# Shaping a minibinder to a HEPN domain

A mostly oily, helical protein surface poses a problem of fit. Burying nonpolar side chains can drive binding, but their shapes must match, and nearby polar groups need either a partner or access to water. Here the surface belongs to a HEPN domain-containing protein from Lactococcus garvieae, and the binder has 79 residues.

Target sequence: LNIEYSNVEKEFNDILYKYFESQKLQDLIERYLTVGQNQMRVSTALLVLTSAIESYIRYGNGKNPNLQKKLNLIICGAYNKENNVSKIIKDNRDWYIHAEESKERKKLSETDLLPYVIDLQNYLREYILKELGVKDIPEVNKLVRLL

Starting binder: MAEASESTKKIVKILEKAFGVDEGDDDDDDDDEVEDEVVDELKEVDSREIRVFLTLAQLLFGLSPDDRFFRRIRRLFRR

Here is the predicted structure of the unmutated complex.
Amino acid sequence: LNIEYSNVEKEFNDILYKYFESQKLQDLIERYLTVGQNQMRVSTALLVLTSAIESYIRYGNGKNPNLQKKLNLIICGAYNKENNVSKIIKDNRDWYIHAEESKERKKLSETDLLPYVIDLQNYLREYILKELGVKDIPEVNKLVRLL
Amino acid sequence: MAEASESTKKIVKILEKAFGVDEGDDDDDDDDEVEDEVVDELKEVDSREIRVFLTLAQLLFGLSPDDRFFRRIRRLFRR
Repeated sequence: LNIEYSNVEKEFNDILYKYFESQKLQDLIERYLTVGQNQMRVSTALLVLTSAIESYIRYGNGKNPNLQKKLNLIICGAYNKENNVSKIIKDNRDWYIHAEESKERKKLSETDLLPYVIDLQNYLREYILKELGVKDIPEVNKLVRLL
Repeated sequence: MAEASESTKKIVKILEKAFGVDEGDDDDDDDDEVEDEVVDELKEVDSREIRVFLTLAQLLFGLSPDDRFFRRIRRLFRR
């Protein structure tokens, strides 16, 4: 996904201002880019991305939504828009952290998890661009259909 | 709204040079000259500011870590 320079030329100073204004946003971006720059297991990428999302997103009043609500926001634009992708990502994050037998039926292999992690990277990039104030963000086609 | 720092203004200028739409008649041949100028300007910039440049280049303009230009800038950190 590439943003043409003409789309952001007028807003470039404002984008940089927002970037420098928020250490939390800087930290989110850094973790996102780390996943894209390094070879790592799909499950490791999942944990890095979900941890970054979990650290960044708070309600406006400072209260901390659970991970699934944070994923709903990133994937569907609202905390309460339930969807299959958020649920699968959360269940697999839970399994890879704790290996709880109650979650074993929901575990995906590395191969089956990969399209969810690729899609999460793309959803997160789009969300980051929105947080920076970028207008006219081209959306990337996703591998997993939202239900 | 706080004014952009001197470092911020410098990074904006370098990013505009690297990825901006030229207002003149430019060919693809001029891209190598622009890359050389950007690398030379980044040699005078603090490593933290180079990191910001690469962060925004990747995020905003899709500069791939495998791209020759990216690798040239990355080498400025080697030491």

The binder faces the target mainly with helices 1 and 3. A script chooses the mutations, and each mutant is built from and compared with the best design so far. All structures and binding outcomes here are computed, and only experiments could confirm them.

## 1. T8I and L60Y

With T8I and L60Y, the binder is less likely to bind, by the model. In the starting design, Thr8 in helix 1 rests against target Leu16 and Phe20, and Leu60 in helix 3 meets target Ile15. The mutant cannot be placed reliably. Tyrosine's bulk and hydroxyl may suit that nonpolar spot poorly, but either mutation could be responsible.

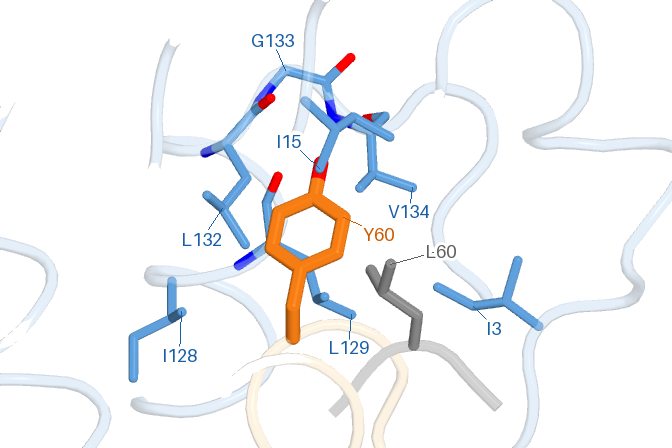
L60Y overlaid on the earlier pose near Ile3, Ile15 and Leu129, with the old side chain gray, the new one orange and target residues blue. In every panel, a dashed line is a polar contact in that particular model; a bond that most other predictions lack is treated as absent in the text.

## 2. F19L

F19L leaves the predicted chance of binding about the same. Phe19, in helix 1, only grazes target Tyr5, and the leucine makes no lasting contact. The ring apparently adds little to the interface, and the starting design stays.

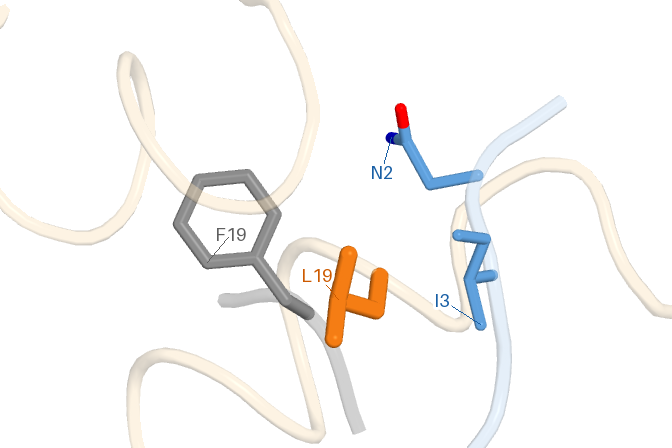
F19L with target Asn2 and Ile3.

## 3. T8W and Q58I

The model finds T8W with Q58I about as likely to bind as the starting design. Trp8 keeps the contacts with target Leu16 and Phe20 and reaches Tyr17. In helix 3, Ile58 still touches target Leu33 but cannot make glutamine's hydrogen bond to target Gln37. A gain may be offsetting a loss, or both may be minor. Neither mutation is kept.

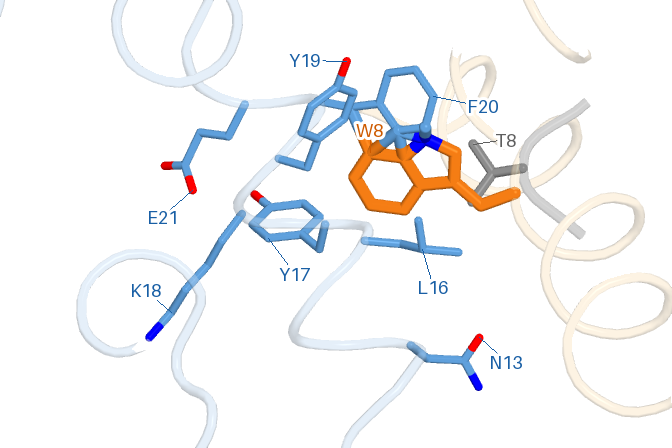
T8W among target Leu16, Tyr17 and Phe20.

## 4. M1N and F61A

M1N plus F61A lowers the modelled likelihood of binding. Met1, in the opening loop, touches target Tyr17, while Phe61 in helix 3 nestles among target Tyr5, Val8 and Phe12. The mutant's position is uncertain. Alanine would leave much of the ring's space empty, a plausible cause, though a nonpolar side chain is also lost at position 1.

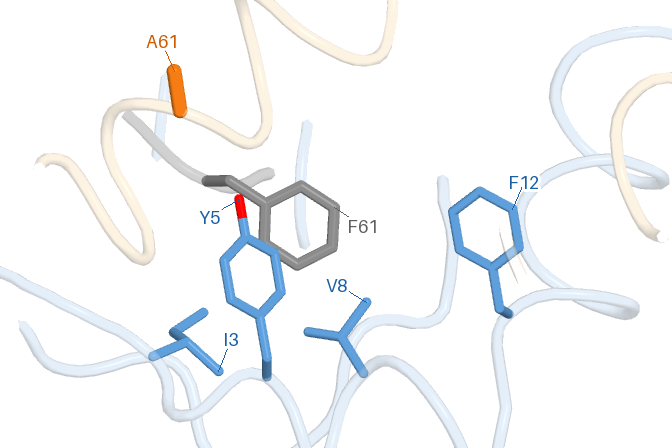
F61A beside target Tyr5, Val8 and Phe12.

## 5. F19N and L60V

Binding is less likely, by the model, after F19N and L60V, and no dependable arrangement emerges. Valine may be too short to replace Leu60 against target Ile15. Although position 19 tolerates leucine, polar asparagine is a poorer helix former and could also contribute.

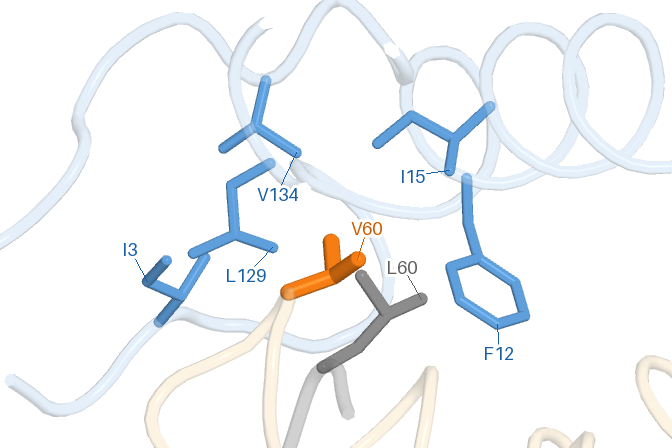
L60V near target Phe12, Ile15 and Leu129.

## 6. L56F

L56F makes the binder far more likely to bind, by the model. Leu56, in helix 3, touches only target Leu16, whereas Phe56 reaches Phe12, Ile15, Leu16 and Tyr19. The broad ring seems to fill a hydrophobic hollow that leucine leaves partly vacant, outweighing the loss of binder Val52's contact with target Tyr19. This mutant becomes the best design so far.

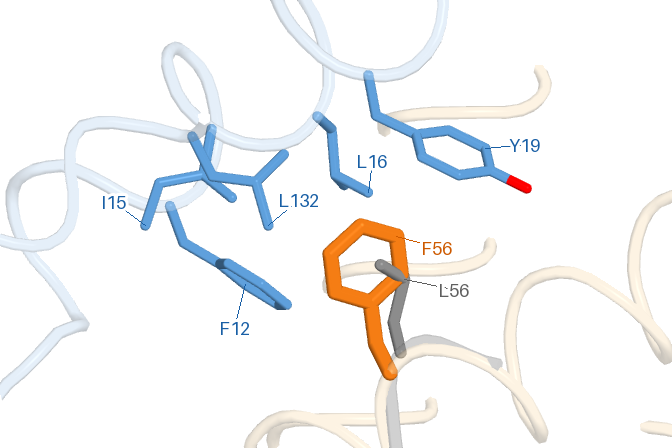
L56F among target Phe12, Ile15, Leu16 and Tyr19.

## 7. V52M and Q58R

Predicted binding becomes much less likely with V52M and Q58R. Val52, in helix 3, contacts target Phe20; Met52 adds Tyr19, including a hydrogen bond involving the backbone. Arg58 retains target Leu33 but loses Gln37. The binder shifts, with Thr8 leaving target Leu16 and Val12 leaving target Phe12. The longer side chains may disturb its seating, so Phe56 remains the only change carried forward.

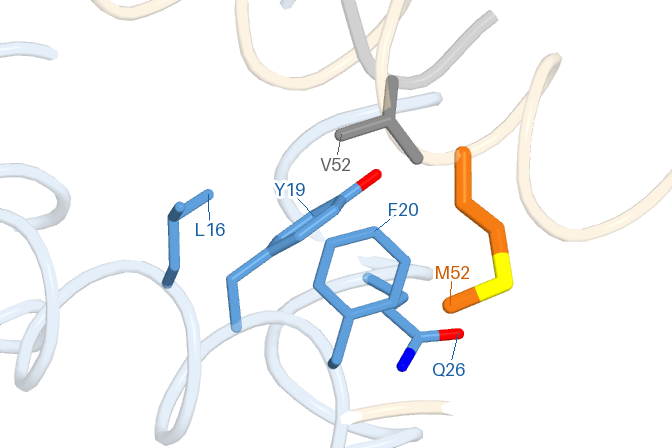
V52M near target Tyr19 and Phe20.

## 8. T55Q and G62L

The T55Q and G62L mutant is far less likely to bind in the model. In helix 3, Thr55 lies against target Tyr19 and Leu33; Gln55 instead forms hydrogen bonds with Tyr19 and Gln26. Loop residue Gly62 only brushes target Asn2, but Leu62 takes the pocket of target Ile29, Tyr32, Ile128 and Leu129, previously held by binder Leu59. The binder sits differently altogether, so these contacts are not simple additions to the old interface.

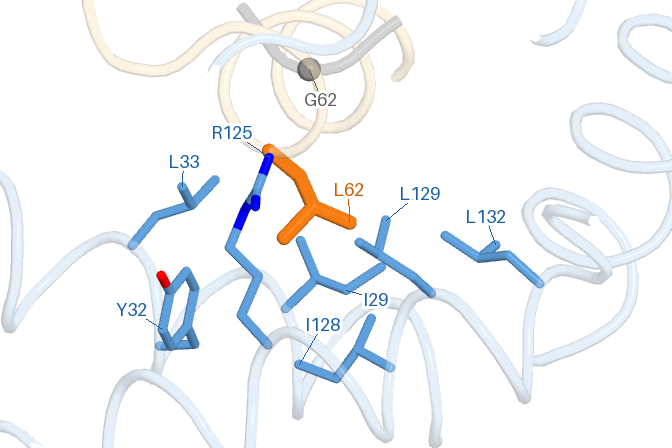
G62L near target Ile29, Tyr32, Ile128 and Leu129, with the old binder overlaid on the new pose.

## 9. E16V

On its own, E16V reduces the computed chance of binding. Glu16, in helix 1, touches target Tyr5, while Val16 touches Asn13 instead. The binder moves, breaking the contacts of Thr8, Val12 and Val52 with target Leu16, Phe12 and Phe20, respectively. A short, branched side chain may be unable to hold this part of the helix against Tyr5.

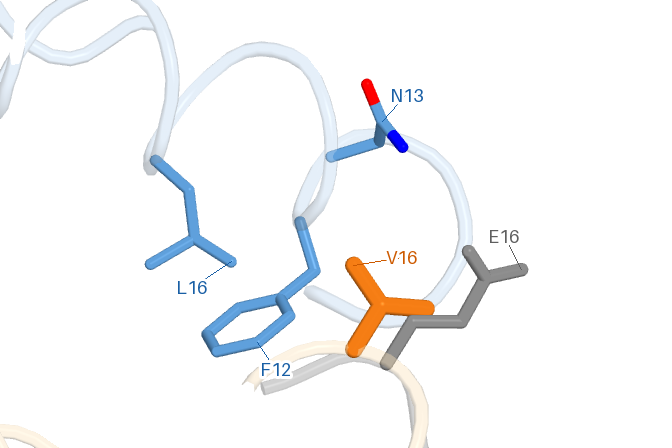
E16V near target Phe12 and Asn13, with the old binder overlaid on the new pose.

## 10. V12W and E16F

Together, V12W and E16F leave the binder less likely to bind, by the model. Trp12, in helix 1, keeps valine's contact with target Phe12, adds Tyr5 and Glu9, and hydrogen-bonds to Asn13. Phe16 trades target Tyr5 for Val8. These richer contacts do not explain the decline, though two large rings on neighboring helical turns may be hard to accommodate.

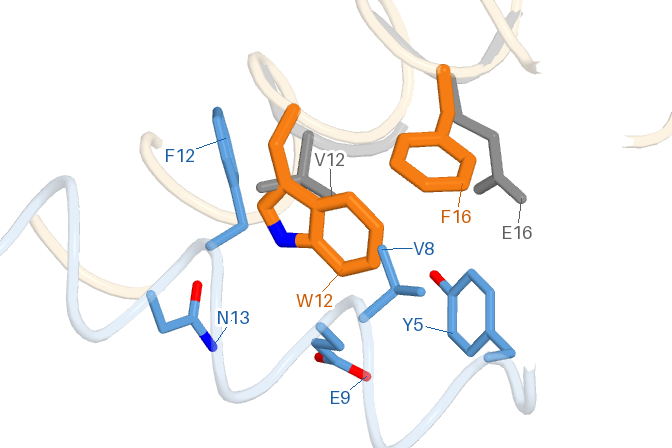
V12W and E16F near target Tyr5, Glu9, Phe12 and Asn13, with the old binder overlaid on the new pose.

## 11. L59F

The model rates L59F less likely to bind. Leu59, in helix 3, fits among target Ile29, Tyr32, Ile128 and Leu129 and makes a backbone hydrogen bond to Arg125. Phe59 also reaches Leu33 and Leu132, but that bond disappears and helix 1 slips from its contacts with target Tyr5, Phe12 and Leu16. The same substitution that helps at position 56 seems to lever the binder out of place here, perhaps because leucine already fills the pocket.

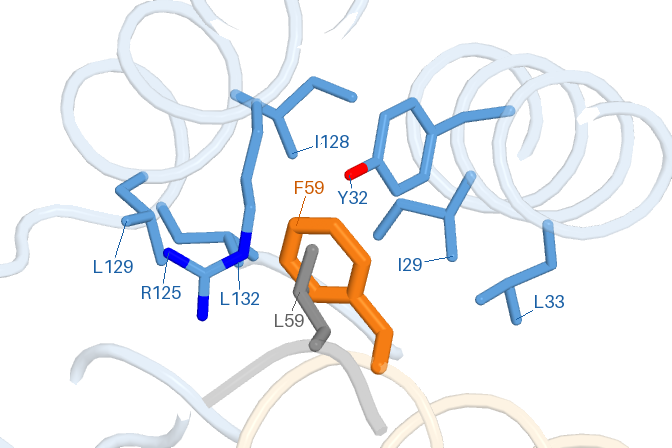
L59F among target Ile29, Tyr32, Ile128 and Leu129.

## 12. P65T

P65T makes no clear difference to the modelled likelihood of binding. Pro65, in the loop after helix 3, touches target Gln37. Threonine keeps that contact and adds a hydrogen bond to the Gln37 backbone. Such a bond may gain little over the bonds to water it replaces. Proline stays.

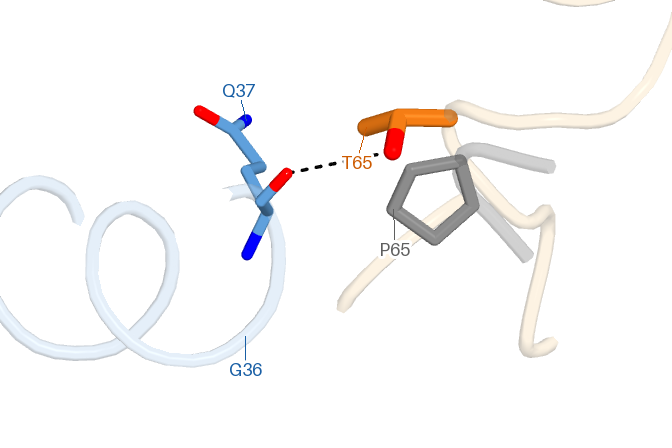
P65T beside target Gly36 and Gln37.

## 13. G20M and D46S

G20M with D46S sharply lowers the predicted chance of binding. Gly20, in helix 1, makes only slight contact with target Tyr5, and loop residue Asp46 has no stable target partner. The model cannot settle where the mutant sits. Methionine might crowd Tyr5, or either mutation might disturb the binder's fold; the contacts leave this open.

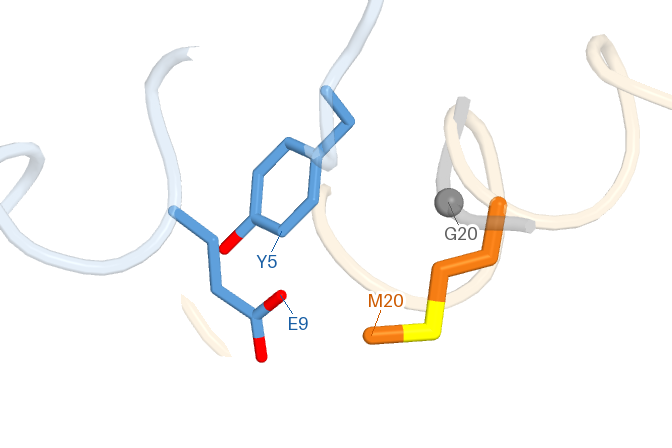
G20M near target Tyr5 and Glu9, with the mutant overlaid on the earlier pose.

## 14. Q58Y and L59F

Combining Q58Y with L59F gives a binder that is less likely to bind, by the model. Tyr58 touches target Leu33 and Gln37 but lacks glutamine's hydrogen bond. Phe59 again spreads across its pocket and loses the bond to target Arg125, while helix 1 slips much as in mutant 11. That repetition points to Phe59 as the cause of the shift.

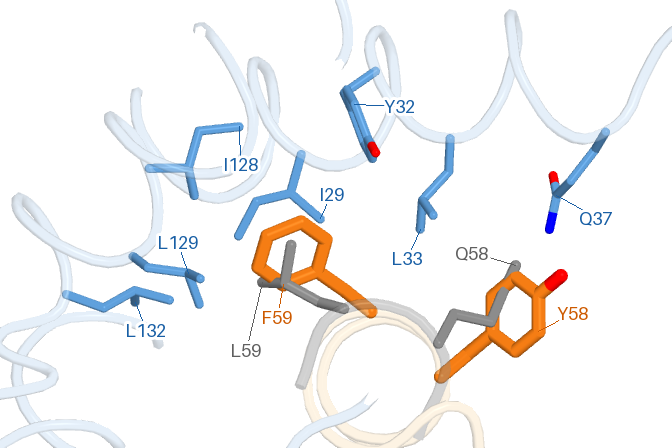
L59F and Q58Y near target Tyr32, Leu33, Gln37 and Leu129.

## 15. T8V and V21G

With T8V and V21G, the model judges binding more likely. Valine swaps threonine's hydroxyl for a methyl group, and position 8 now touches target Phe20 as well as Leu16. Val21, in helix 1, scarcely reaches target Ser6, and glycine has no steady contact. Binder Ile11 also gains target Phe20, and Val52 regains Tyr19. A better nonpolar match is plausible, but glycine's share is unknown. Both mutations join the best design so far.

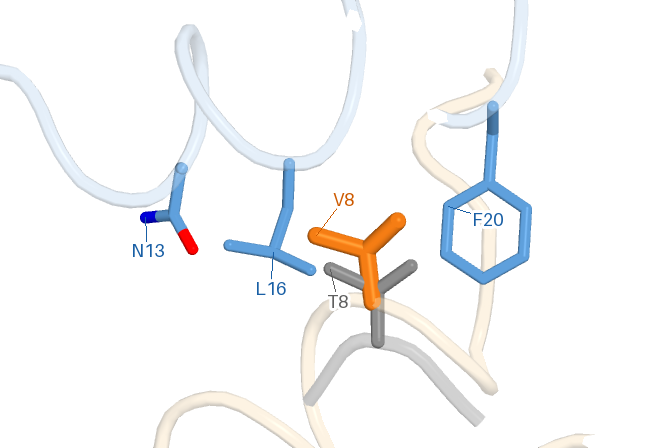
T8V near target Asn13, Leu16 and Phe20.

## 16. L15P and L60Y

The computed likelihood of binding falls steeply with L15P and L60Y, and the binder has no trustworthy placement. Leu15, in helix 1, and Leu60 both contact target Phe12, and Leu60 also forms a backbone-to-backbone hydrogen bond with target Ile3. Proline lacks the amide hydrogen that a helix needs and may distort helix 1. Tyr60 is also suspect, having appeared in mutant 1.

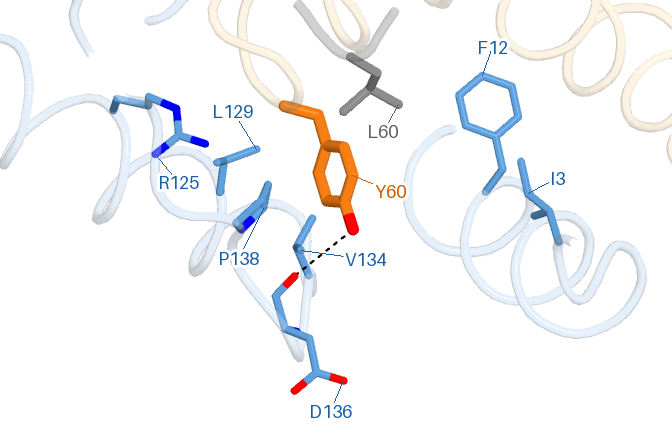
L60Y near target Ile3, Phe12 and Leu129.

## 17. Q58V and F61H

Q58V paired with F61H is much less likely to bind, according to the model. Val58 keeps target Leu33 but loses Gln37. His61 retains target Tyr5 and gains a backbone hydrogen bond to Asn2, but gives up Val8 and Phe12. Binder Leu60's bond to target Ile3 also breaks. Since mutant 3 loses the Gln37 hydrogen bond without a net cost, the smaller, more polar ring at 61 is the likelier cause, though it is not tested alone.

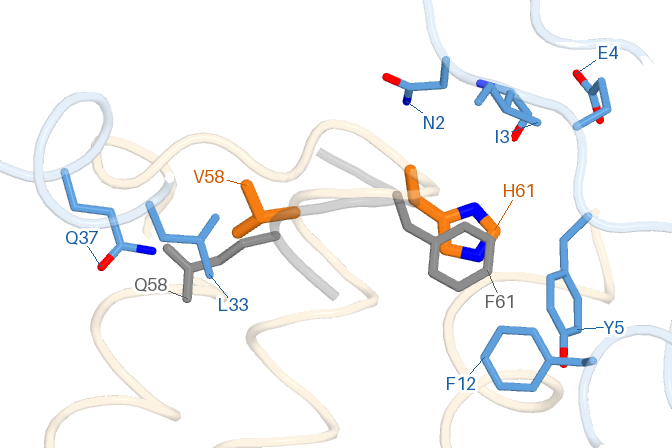
F61H and Q58V with target Tyr5, Phe12, Leu33 and Gln37.

## 18. A4V and E16K

A4V and E16K make binding more likely, by the model. Ala4, in helix 1, has no lasting target contact, whereas Val4 reaches target Tyr17 and Phe20. Glu16 sits near the similarly negative target Glu9; Lys16 turns that repulsion into a salt bridge and, unlike Val16 or Phe16, keeps the Tyr5 contact. Binder Val8 and Val12 also gain target Asn13 and Leu16, respectively. Both mutations make chemical sense and are kept, though their contributions cannot be separated.

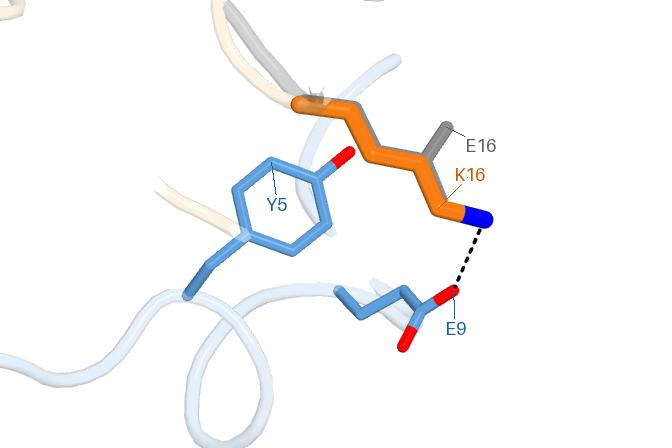
E16K beside target Tyr5 and Glu9.

## What this target wants

The best design overall carries A4V, T8V, E16K, V21G and L56F. The model places it confidently and finds it far more likely to bind than the starting design.

Final binder: MAEVSESVKKIVKILKKAFGGDEGDDDDDDDDEVEDEVVDELKEVDSREIRVFLTFAQLLFGLSPDDRFFRRIRRLFRR

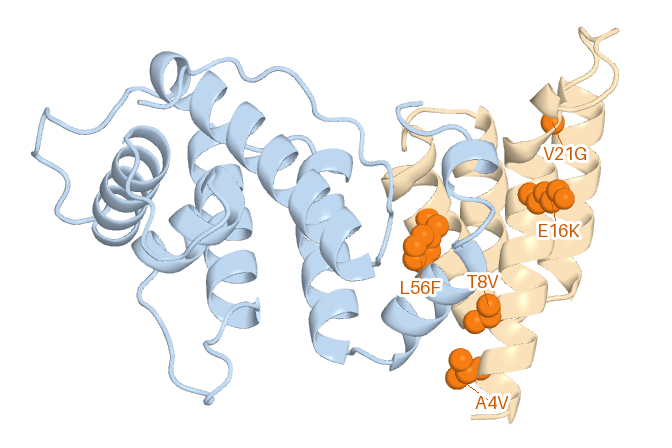
The final complex, with the target pale blue, the binder pale orange and side chains that differ from the start as orange spheres.

The predictions favor a hydrophobic face sized position by position. In helix 3, the clearest evidence supports phenylalanine at 56, among target Ile15, Leu16 and Tyr19, and leucine at 59, in the pocket around target Tyr32 and Leu129. Mutants with paired changes suggest keeping Leu60 and Phe61 against target Phe12, compact Val52 and Thr55 by target Tyr19, and Gln58 as a partner for target Gln37.

In helix 1, the favored design lays Val4, Val8, Ile11, Val12 and Leu15 along target Phe12, Leu16, Tyr17 and Phe20. Position 16 appears to suit a long, positive side chain that reaches both target Tyr5 and Glu9.

The predictions argue against phenylalanine at 59 and valine at 16. More tentatively, they discourage smaller or polar residues at 61, proline within helix 1, and bulk in place of Gly20 or Gly62. Extra contacts are favored chiefly when both helices stay seated on the target.